# Mutating a nanobody against a thioredoxin family protein

The target is a thioredoxin family protein from the Terrabacteria group.

Target sequence: MKKLMLGLAGVFALSGAFAQDTMMKSGYVEYSQKAFDSAVKMKRVLFFAASWCPSCRGADKDINSKLKTIPENLVIFKTDYDSQTALKTKYGITSQHTFVYVDAKGAALKKWSGGGLAEIVKAVDSMK

Starting nanobody, numbered sequentially along the chain: EVQLVESGGGLVQAGGSLRLSCVASGITFNSPLMAWYRQPPGNERDWVATIFRSYTKYADSVKGRFTVSRDNAKNTLYLQMNSLEPEDTATYYCWDVINDIWGQGTLVTVSS

Modelled complex:
Amino acid sequence: MKKLMLGLAGVFALSGAFAQDTMMKSGYVEYSQKAFDSAVKMKRVLFFAASWCPSCRGADKDINSKLKTIPENLVIFKTDYDSQTALKTKYGITSQHTFVYVDAKGAALKKWSGGGLAEIVKAVDSMK
Amino acid sequence: EVQLVESGGGLVQAGGSLRLSCVASGITFNSPLMAWYRQPPGNERDWVATIFRSYTKYADSVKGRFTVSRDNAKNTLYLQMNSLEPEDTATYYCWDVINDIWGQGTLVTVSS
Repeated sequence: MKKLMLGLAGVFALSGAFAQDTMMKSGYVEYSQKAFDSAVKMKRVLFFAASWCPSCRGADKDINSKLKTIPENLVIFKTDYDSQTALKTKYGITSQHTFVYVDAKGAALKKWSGGGLAEIVKAVDSMK
Repeated sequence: EVQLVESGGGLVQAGGSLRLSCVASGITFNSPLMAWYRQPPGNERDWVATIFRSYTKYADSVKGRFTVSRDNAKNTLYLQMNSLEPEDTATYYCWDVINDIWGQGTLVTVSS
């Protein structure tokens, strides 16, 4: 008798269609095209990070230590600098520890390097 | 330099209400991201609520009982606490998340 994992697949499928209102269970998630497109109503920030980058690990630690404070209307996508070649080309990303705040169409509103959650919120707040 | 000053703590019976205030002293306060935390006796600080402009978020343990708000004219952050329970006994801190500034806290004791 194997009751493996049917509940897991069902749980993800169930949340998929209605997840627009509840899909972002955390304000800091790994980038995926699906998650990014599903969050079009939110303020979306891409964080281009590399595992070999000490300042990127510092920002990751900062954001993770403050997860609860992330505003309900903001989502931060941790975006792998090494593998996300298409996104780097699209946004002109030339160094790790770079952020992009995007509009509903995915166009860049602001791009900056360095910092953590405080700088993300300042950037989002400045663009109204 | 900005300082945050909490007030409004005290002893209250279970089922009662308190309103905590957090005011920036001596300087116009303009942080867009503020939070309330609490530290129960012998425990770590726990997140209570977040406010960003008009957007608010609450810990499940306080949702529906606590309300965070701001009065921009007074540079004051509020925490309205209703239906208080003994488990709400803690030192309450406001935190300017942007500038990494903590208040010194105000003690709330809820007696049964």

All structures here are predicted, and every verdict on binding is computed from their interfaces rather than measured.

Round 1. With tyrosine in place of Leu33, in the binder's CDR1, computed binding falls far below that of the starting design, our first incumbent. The leucine rests against the target's Pro71 and Val121, nonpolar residues from a loop and a helix. The tyrosine variant cannot be placed reliably on the target, so it has no new contacts to read. A long, rigid ring tipped with a hydroxyl probably fits poorly where a compact hydrocarbon sat. Leu33 stays.

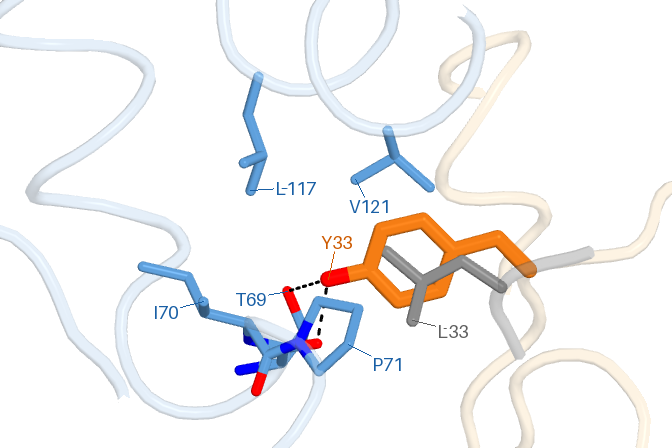
Tyrosine in place of binder Leu33, with the old side chain in gray, the new one in orange, and target residues including Pro71 and Val121 in blue. Each close-up shows one of several predicted models, with close polar atoms joined by dashes; the discussion ignores those that don't recur across predictions.

Round 2. Arginine in place of Phe52, in the binder's CDR2, is expected to hurt badly. The phenylalanine ring lies against the target's Pro71, Val121, Val124 and Asp125, while the arginine variant has no dependable binding position. Arginine might seem a natural partner for that aspartate, but the rest of this patch is nonpolar and would offer little compensation for burying a charge.

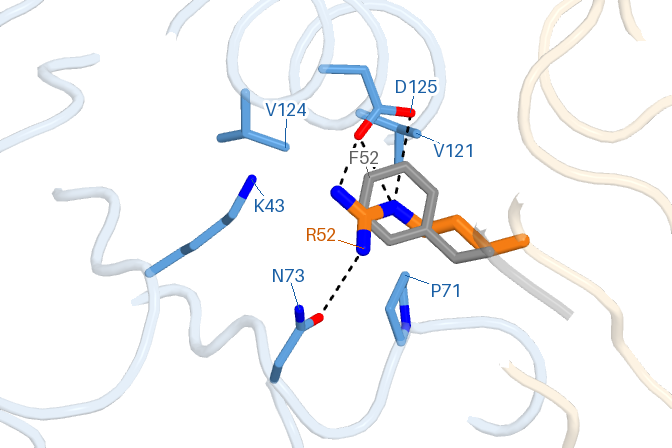
Arginine in place of binder Phe52, near target Pro71, Val121, Val124 and Asp125.

Round 3. Leucine in place of the binder's Phe52 also gives a large predicted loss. The ring's contacts with the target's proline and valines give way to an unresolved interface. Leucine is hydrophobic too, so that property alone does not seem to be enough. The position may need the broad, flat face of an aromatic ring, a shape that often stacks well against proline.

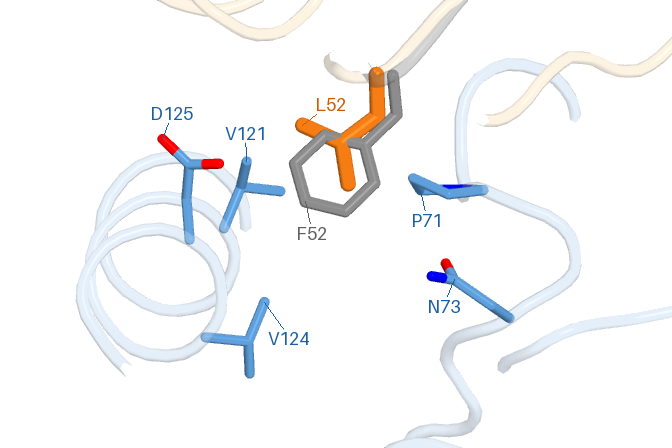
Leucine in place of binder Phe52, near target Pro71, Val121 and Val124.

Round 4. The binder with proline in place of Arg53, in CDR2, is predicted to bind much worse. The arginine forms a salt bridge with the target's helical Asp125 and a hydrogen bond to that residue's backbone. Proline can supply neither, and the modelled complex becomes uncertain. Proline also restricts the binder's own backbone, so lost interactions and a distorted loop are both possible causes.

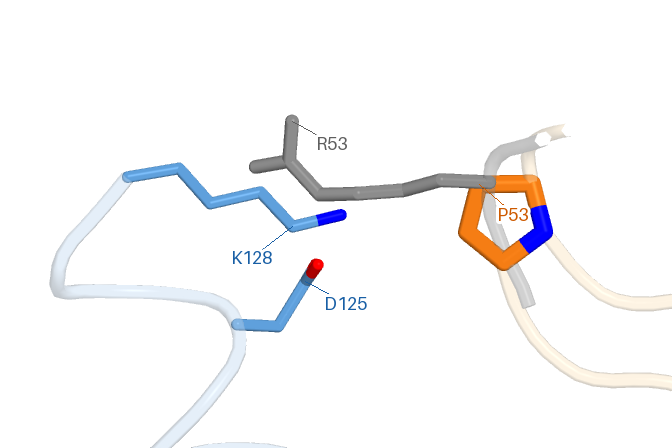
Proline in place of binder Arg53, with target Asp125 and Lys128.

Round 5. Glutamate in place of the binder's Leu33 sends computed binding sharply down. Where leucine touched the target's Pro71 and Val121, no trustworthy arrangement now emerges. A carboxylate pays heavily for leaving water, and neither of those side chains can offer it a hydrogen bond or an opposite charge, which likely explains the loss.

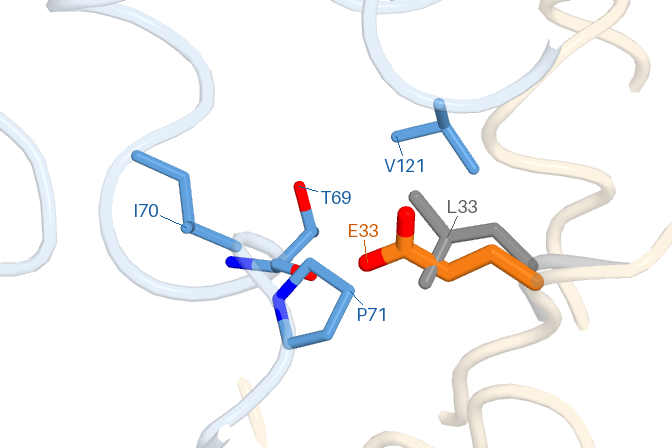
Glutamate in place of binder Leu33, with the variant laid onto the earlier design's pose near target Pro71 and Val121.

Round 6. Leucine in place of Thr50, in the binder's CDR2, is expected to make a far weaker binder. The threonine hydrogen-bonds to the backbone of the target's Lys68 and sits against Thr69, both in a helix. The variant finds no convincing place on the target. Leucine is larger and has no hydroxyl, so it may crowd the helix while leaving a backbone group without a partner.

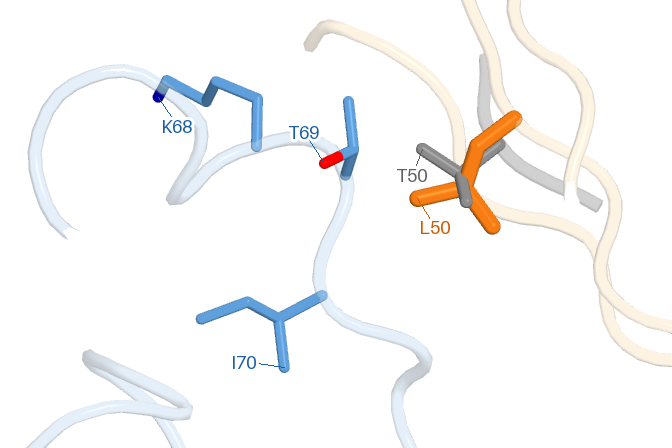
Leucine in place of binder Thr50, beside target Lys68, Thr69 and Ile70.

Round 7. Phenylalanine in place of the binder's Thr50 brings a steep predicted loss as well. The prediction again fails to settle on a complex, so nothing can be seen to replace the hydrogen bond to the target's Lys68. A ring offers more contact surface, but that is useful only where there is room, and this close to the target's backbone there is probably little.

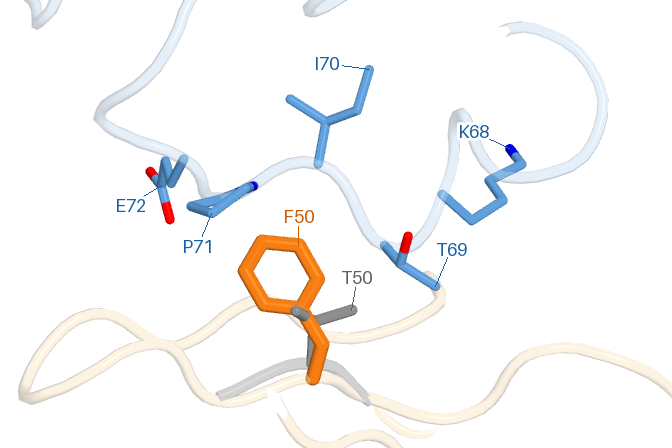
Phenylalanine in place of binder Thr50, with the variant laid onto the earlier design's pose near target Lys68 and Thr69.

Round 8. With isoleucine in place of the binder's Thr50, computed binding goes down heavily. Threonine's contacts with the target's Lys68 and Thr69 are lost along with any well-defined docking. Isoleucine branches at the same carbon as threonine, so keeping that shape appears insufficient. The position seems to favor a small polar residue, although each replacement both adds bulk and removes the hydroxyl, and we cannot separate those effects.

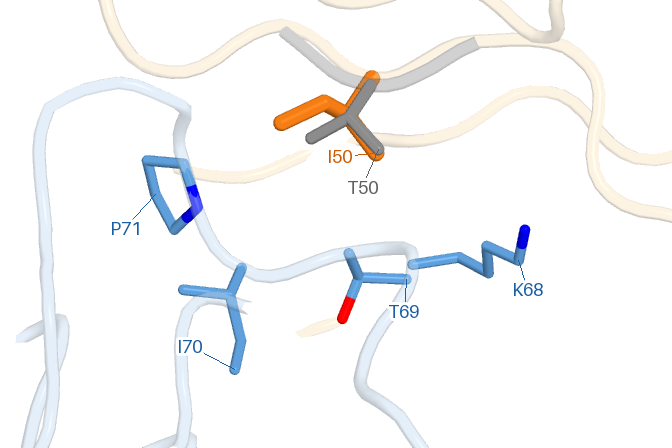
Isoleucine in place of binder Thr50, beside target Lys68, Thr69 and Pro71.

Round 9. Glutamate in place of Lys57, in the binder's CDR2, is predicted to bind worse. The lysine donates hydrogen bonds to the backbone of the target's Lys68 and Ile70, where the helix runs into a loop. In the variant, the nanobody docks differently and the glutamate touches the target's Lys41 instead. Carbonyl oxygens exposed at the end of a helix welcome a positive donor, so reversing the charge plausibly removes an anchor for the original orientation.

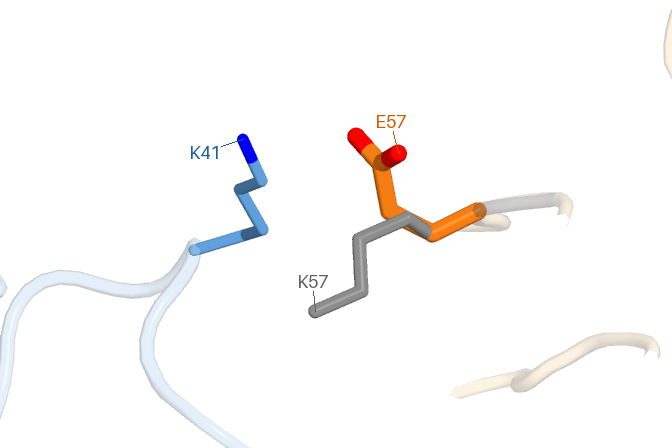
Glutamate in place of binder Lys57, with the old binder laid onto the new pose and target Lys41 drawn.

Round 10. Alanine in place of Ile98, in the binder's CDR3, leaves computed binding about the same. Isoleucine lies along the target's helical Ala118, Val121 and Lys122, and alanine reaches only Lys122. Elsewhere, the binder's Pro32 picks up the contact with Val121, and its Asn99 gains a hydrogen bond to Lys122. These additions may offset the loss, so a tie need not mean the original side chain was idle. The incumbent keeps Ile98.

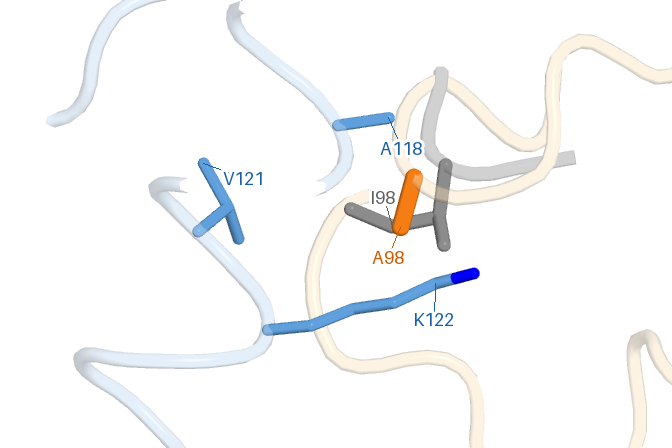
Alanine in place of binder Ile98, with target Ala118, Val121 and Lys122.

Round 11. Phenylalanine in place of Pro32, in the binder's CDR1, is expected to hurt. Proline touches the target's Asp125, and the new ring extends that contact to Val121 and Lys122. Meanwhile, the binder's Phe52 loses touch with the target's Val124. The bulkier residue may shift its neighbors, or the loop may miss proline's rigidity. Either way, a side chain can touch more of the target without improving the design.

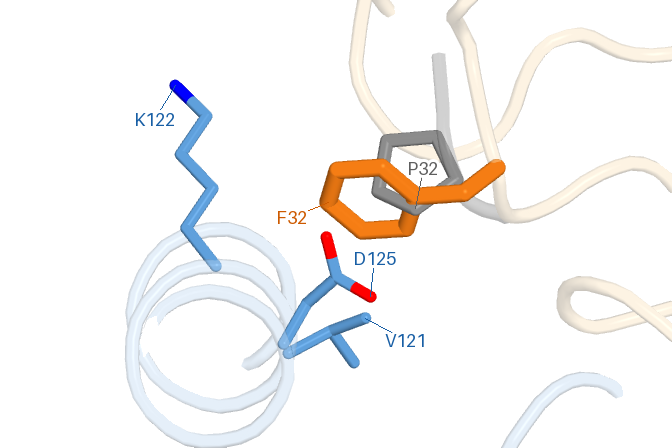
Phenylalanine in place of binder Pro32, with target Val121, Lys122 and Asp125.

Round 12. Isoleucine in place of Ala35, in the binder's CDR1, produces a large predicted loss. Alanine only grazes the target's Thr69, and with isoleucine the complex is no longer modelled with confidence. A faint contact can look like a gap worth filling, but a branched side chain here may collide with the target or disturb the binder's own surrounding residues.

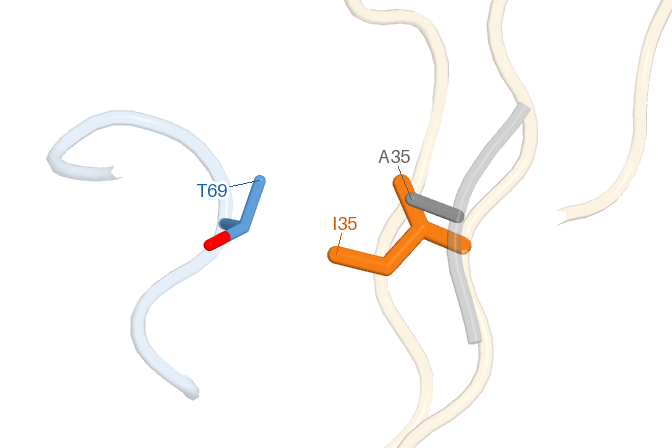
Isoleucine in place of binder Ala35, near target Thr69.

Round 13. The variant with asparagine in place of the binder's Leu33 is expected to be a much weaker binder. Leucine's fit against the target's Pro71 and Val121 again yields to an uncertain placement. Asparagine is uncharged and close to leucine in size, which points to polarity as the problem. Together with tyrosine and glutamate, it suggests that this spot suits a moderately sized, wholly nonpolar side chain.

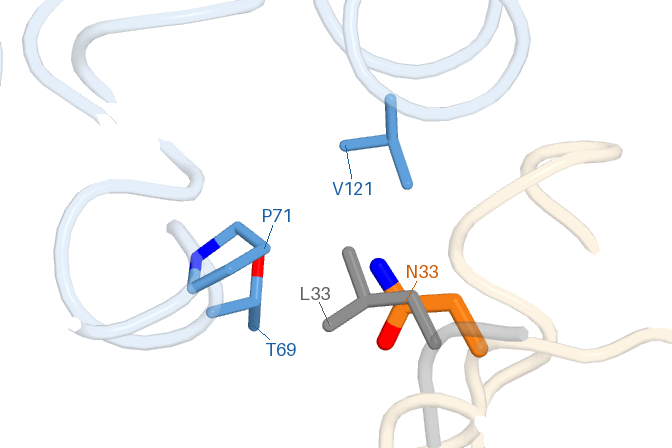
Asparagine in place of binder Leu33, near target Thr69, Pro71 and Val121.

Round 14. Glycine in place of Tyr55, in the binder's CDR2, brings a large predicted gain. Tyrosine leans on Asn73 in the target's loop, whereas glycine makes no consistent contact with the target. The binder's Phe52 also loses its contact with the target's Val124. Those losses do not explain the improvement. Glycine can adopt backbone angles that other residues find costly, so it may relax the CDR2 turn, or the tyrosine may simply have been in the way. The Gly55 variant becomes the incumbent.

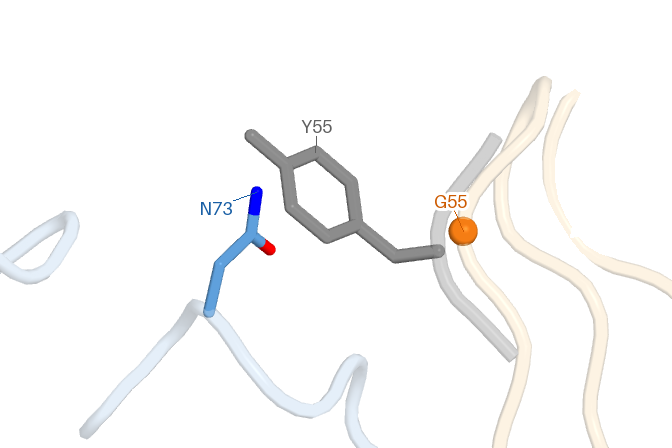
Glycine in place of binder Tyr55, near target Asn73.

Round 15. Valine in place of Ile98, on the binder that now carries Gly55, makes computed binding go down. The shorter side chain keeps the target's Val121 and Lys122 but no longer reaches Ala118. The binder's Pro32 gains a contact with Val121, as it did with alanine, but this time its Asn99 gains no hydrogen bond. That difference might explain why alanine tied and valine loses. The mutations were made on different incumbents, however, so they support no simple rule about size. Ile98 remains.

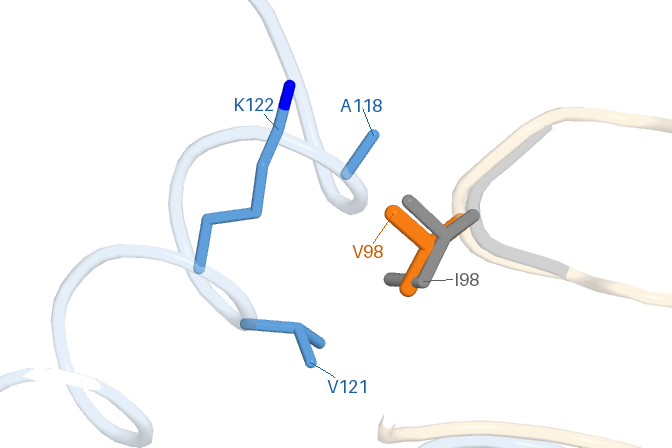
Valine in place of binder Ile98, with target Ala118, Val121 and Lys122.

Round 16. Tryptophan in place of the binder's Phe52 is expected to help. In the incumbent, phenylalanine touches the target's Pro71, Val121 and Asp125. Tryptophan keeps Pro71 and trades the helical contacts for Glu72 in the loop. The binder's Ser54 also gains a hydrogen bond to the target's Asn73, and its Lys57 now lies against the target's Lys68 and Thr69. The larger ring seems to seat CDR2 more snugly along this stretch, consistent with the aromatic preference suggested by arginine and leucine. Trp52 joins Gly55 in the new incumbent.

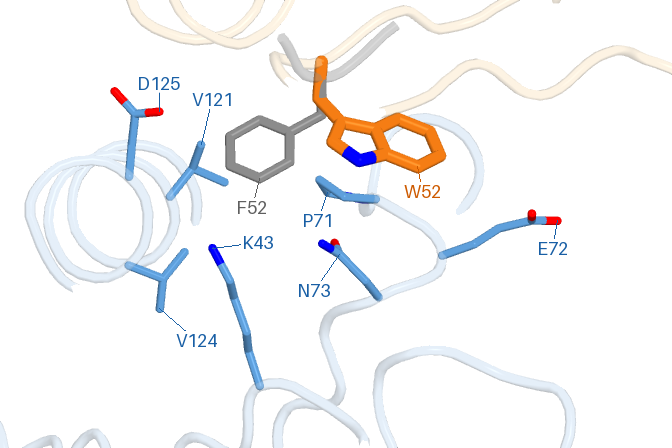
Tryptophan in place of binder Phe52, with target residues including Pro71, Glu72, Asn73 and Val121.

Round 17. With histidine in place of Ser54, in the binder's CDR2, predicted binding is essentially unchanged. Serine's hydrogen bond to the target's Asn73 disappears, and histidine forms no lasting contact of its own. That bond therefore seems to contribute little, perhaps because water can satisfy the same groups. The incumbent retains Ser54.

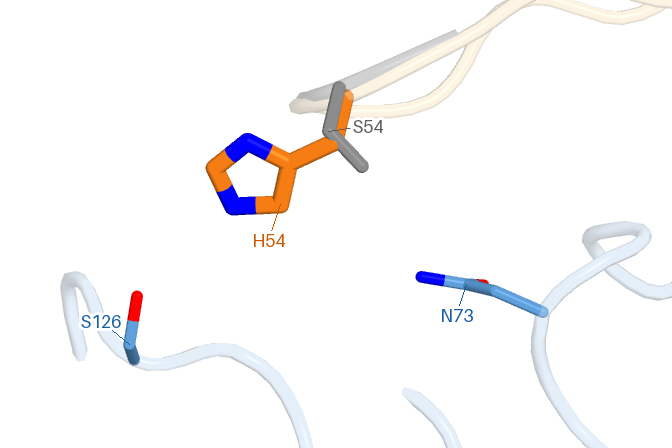
Histidine in place of binder Ser54, with target Asn73 and Ser126.

Round 18. Lysine in place of the binder's Arg53 is predicted to bind far worse. Arginine lies against the target's Asp125 and forms a salt bridge with it, while lysine only brushes it. Other contacts go too: binder Pro32 with target Asp125, binder Ser54 with target Asn73, and the close fit of binder Lys57 against target Lys68. Positive charge alone appears insufficient. Arginine's reach and flat guanidinium group, which both lysine and proline lack, probably help hold the surrounding interface in position. Arg53 stays.

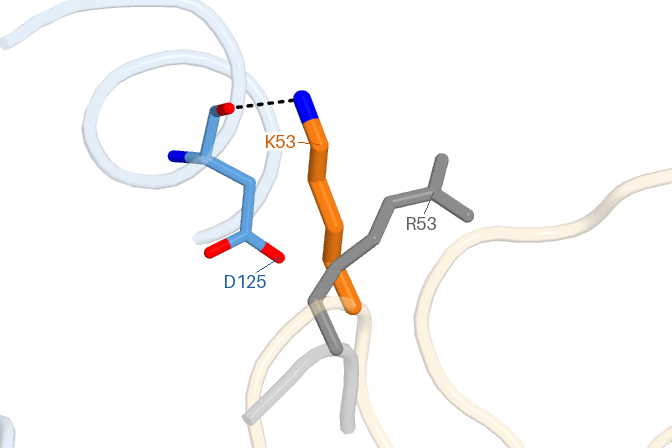
Lysine in place of binder Arg53, with target Asp125.

The best design overall is the incumbent from round 16, with glycine in place of Tyr55 and tryptophan in place of Phe52. It is expected to be a much stronger binder than the starting nanobody, and its interface is modelled with confidence.

Final sequence: EVQLVESGGGLVQAGGSLRLSCVASGITFNSPLMAWYRQPPGNERDWVATIWRSGTKYADSVKGRFTVSRDNAKNTLYLQMNSLEPEDTATYYCWDVINDIWGQGTLVTVSS

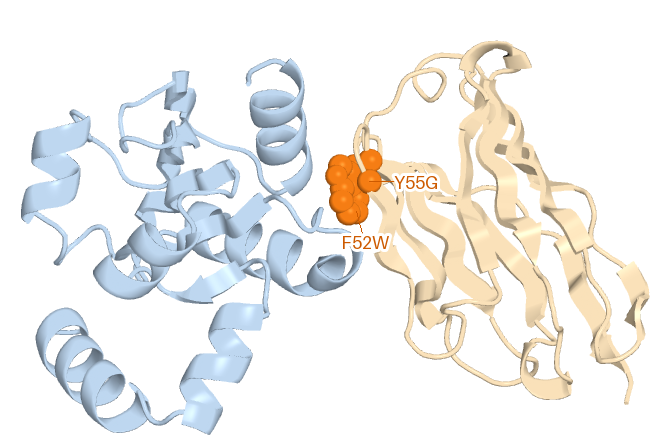
The whole final complex, with the target in pale blue, the binder in pale orange, and the side chains that differ from the start as orange spheres.

The predictions favor a binder that spans the target's helix-and-loop stretch from Lys66 to Asn73 and its helical face from Ala118 to Asp125. The nonpolar patch at the target's Pro71 and Val121 suits leucine at binder position 33. An aromatic ring at binder position 52 covers Pro71, with tryptophan preferred, though it was tested only alongside Gly55. The favored polar anchors are the binder's Thr50 and Lys57, which hydrogen-bond to the target's backbone around Lys68, and its Arg53, which pairs with the target's Asp125. The binder's Trp47, Trp95 and Val97 also touch the target between Lys66 and Thr69, but were never varied.

At binder position 55, the predictions strongly favor glycine over tyrosine, even though it makes no regular contact. Position 54 tolerates serine or histidine, and isoleucine remains a reasonable choice at 98, where alanine tied and valine lost ground. They argue against polar or charged groups at 33, nonaromatic residues at 52, added bulk at 32 or 35, larger nonpolar residues at 50, a negative charge at 57, and replacing Arg53, even with lysine.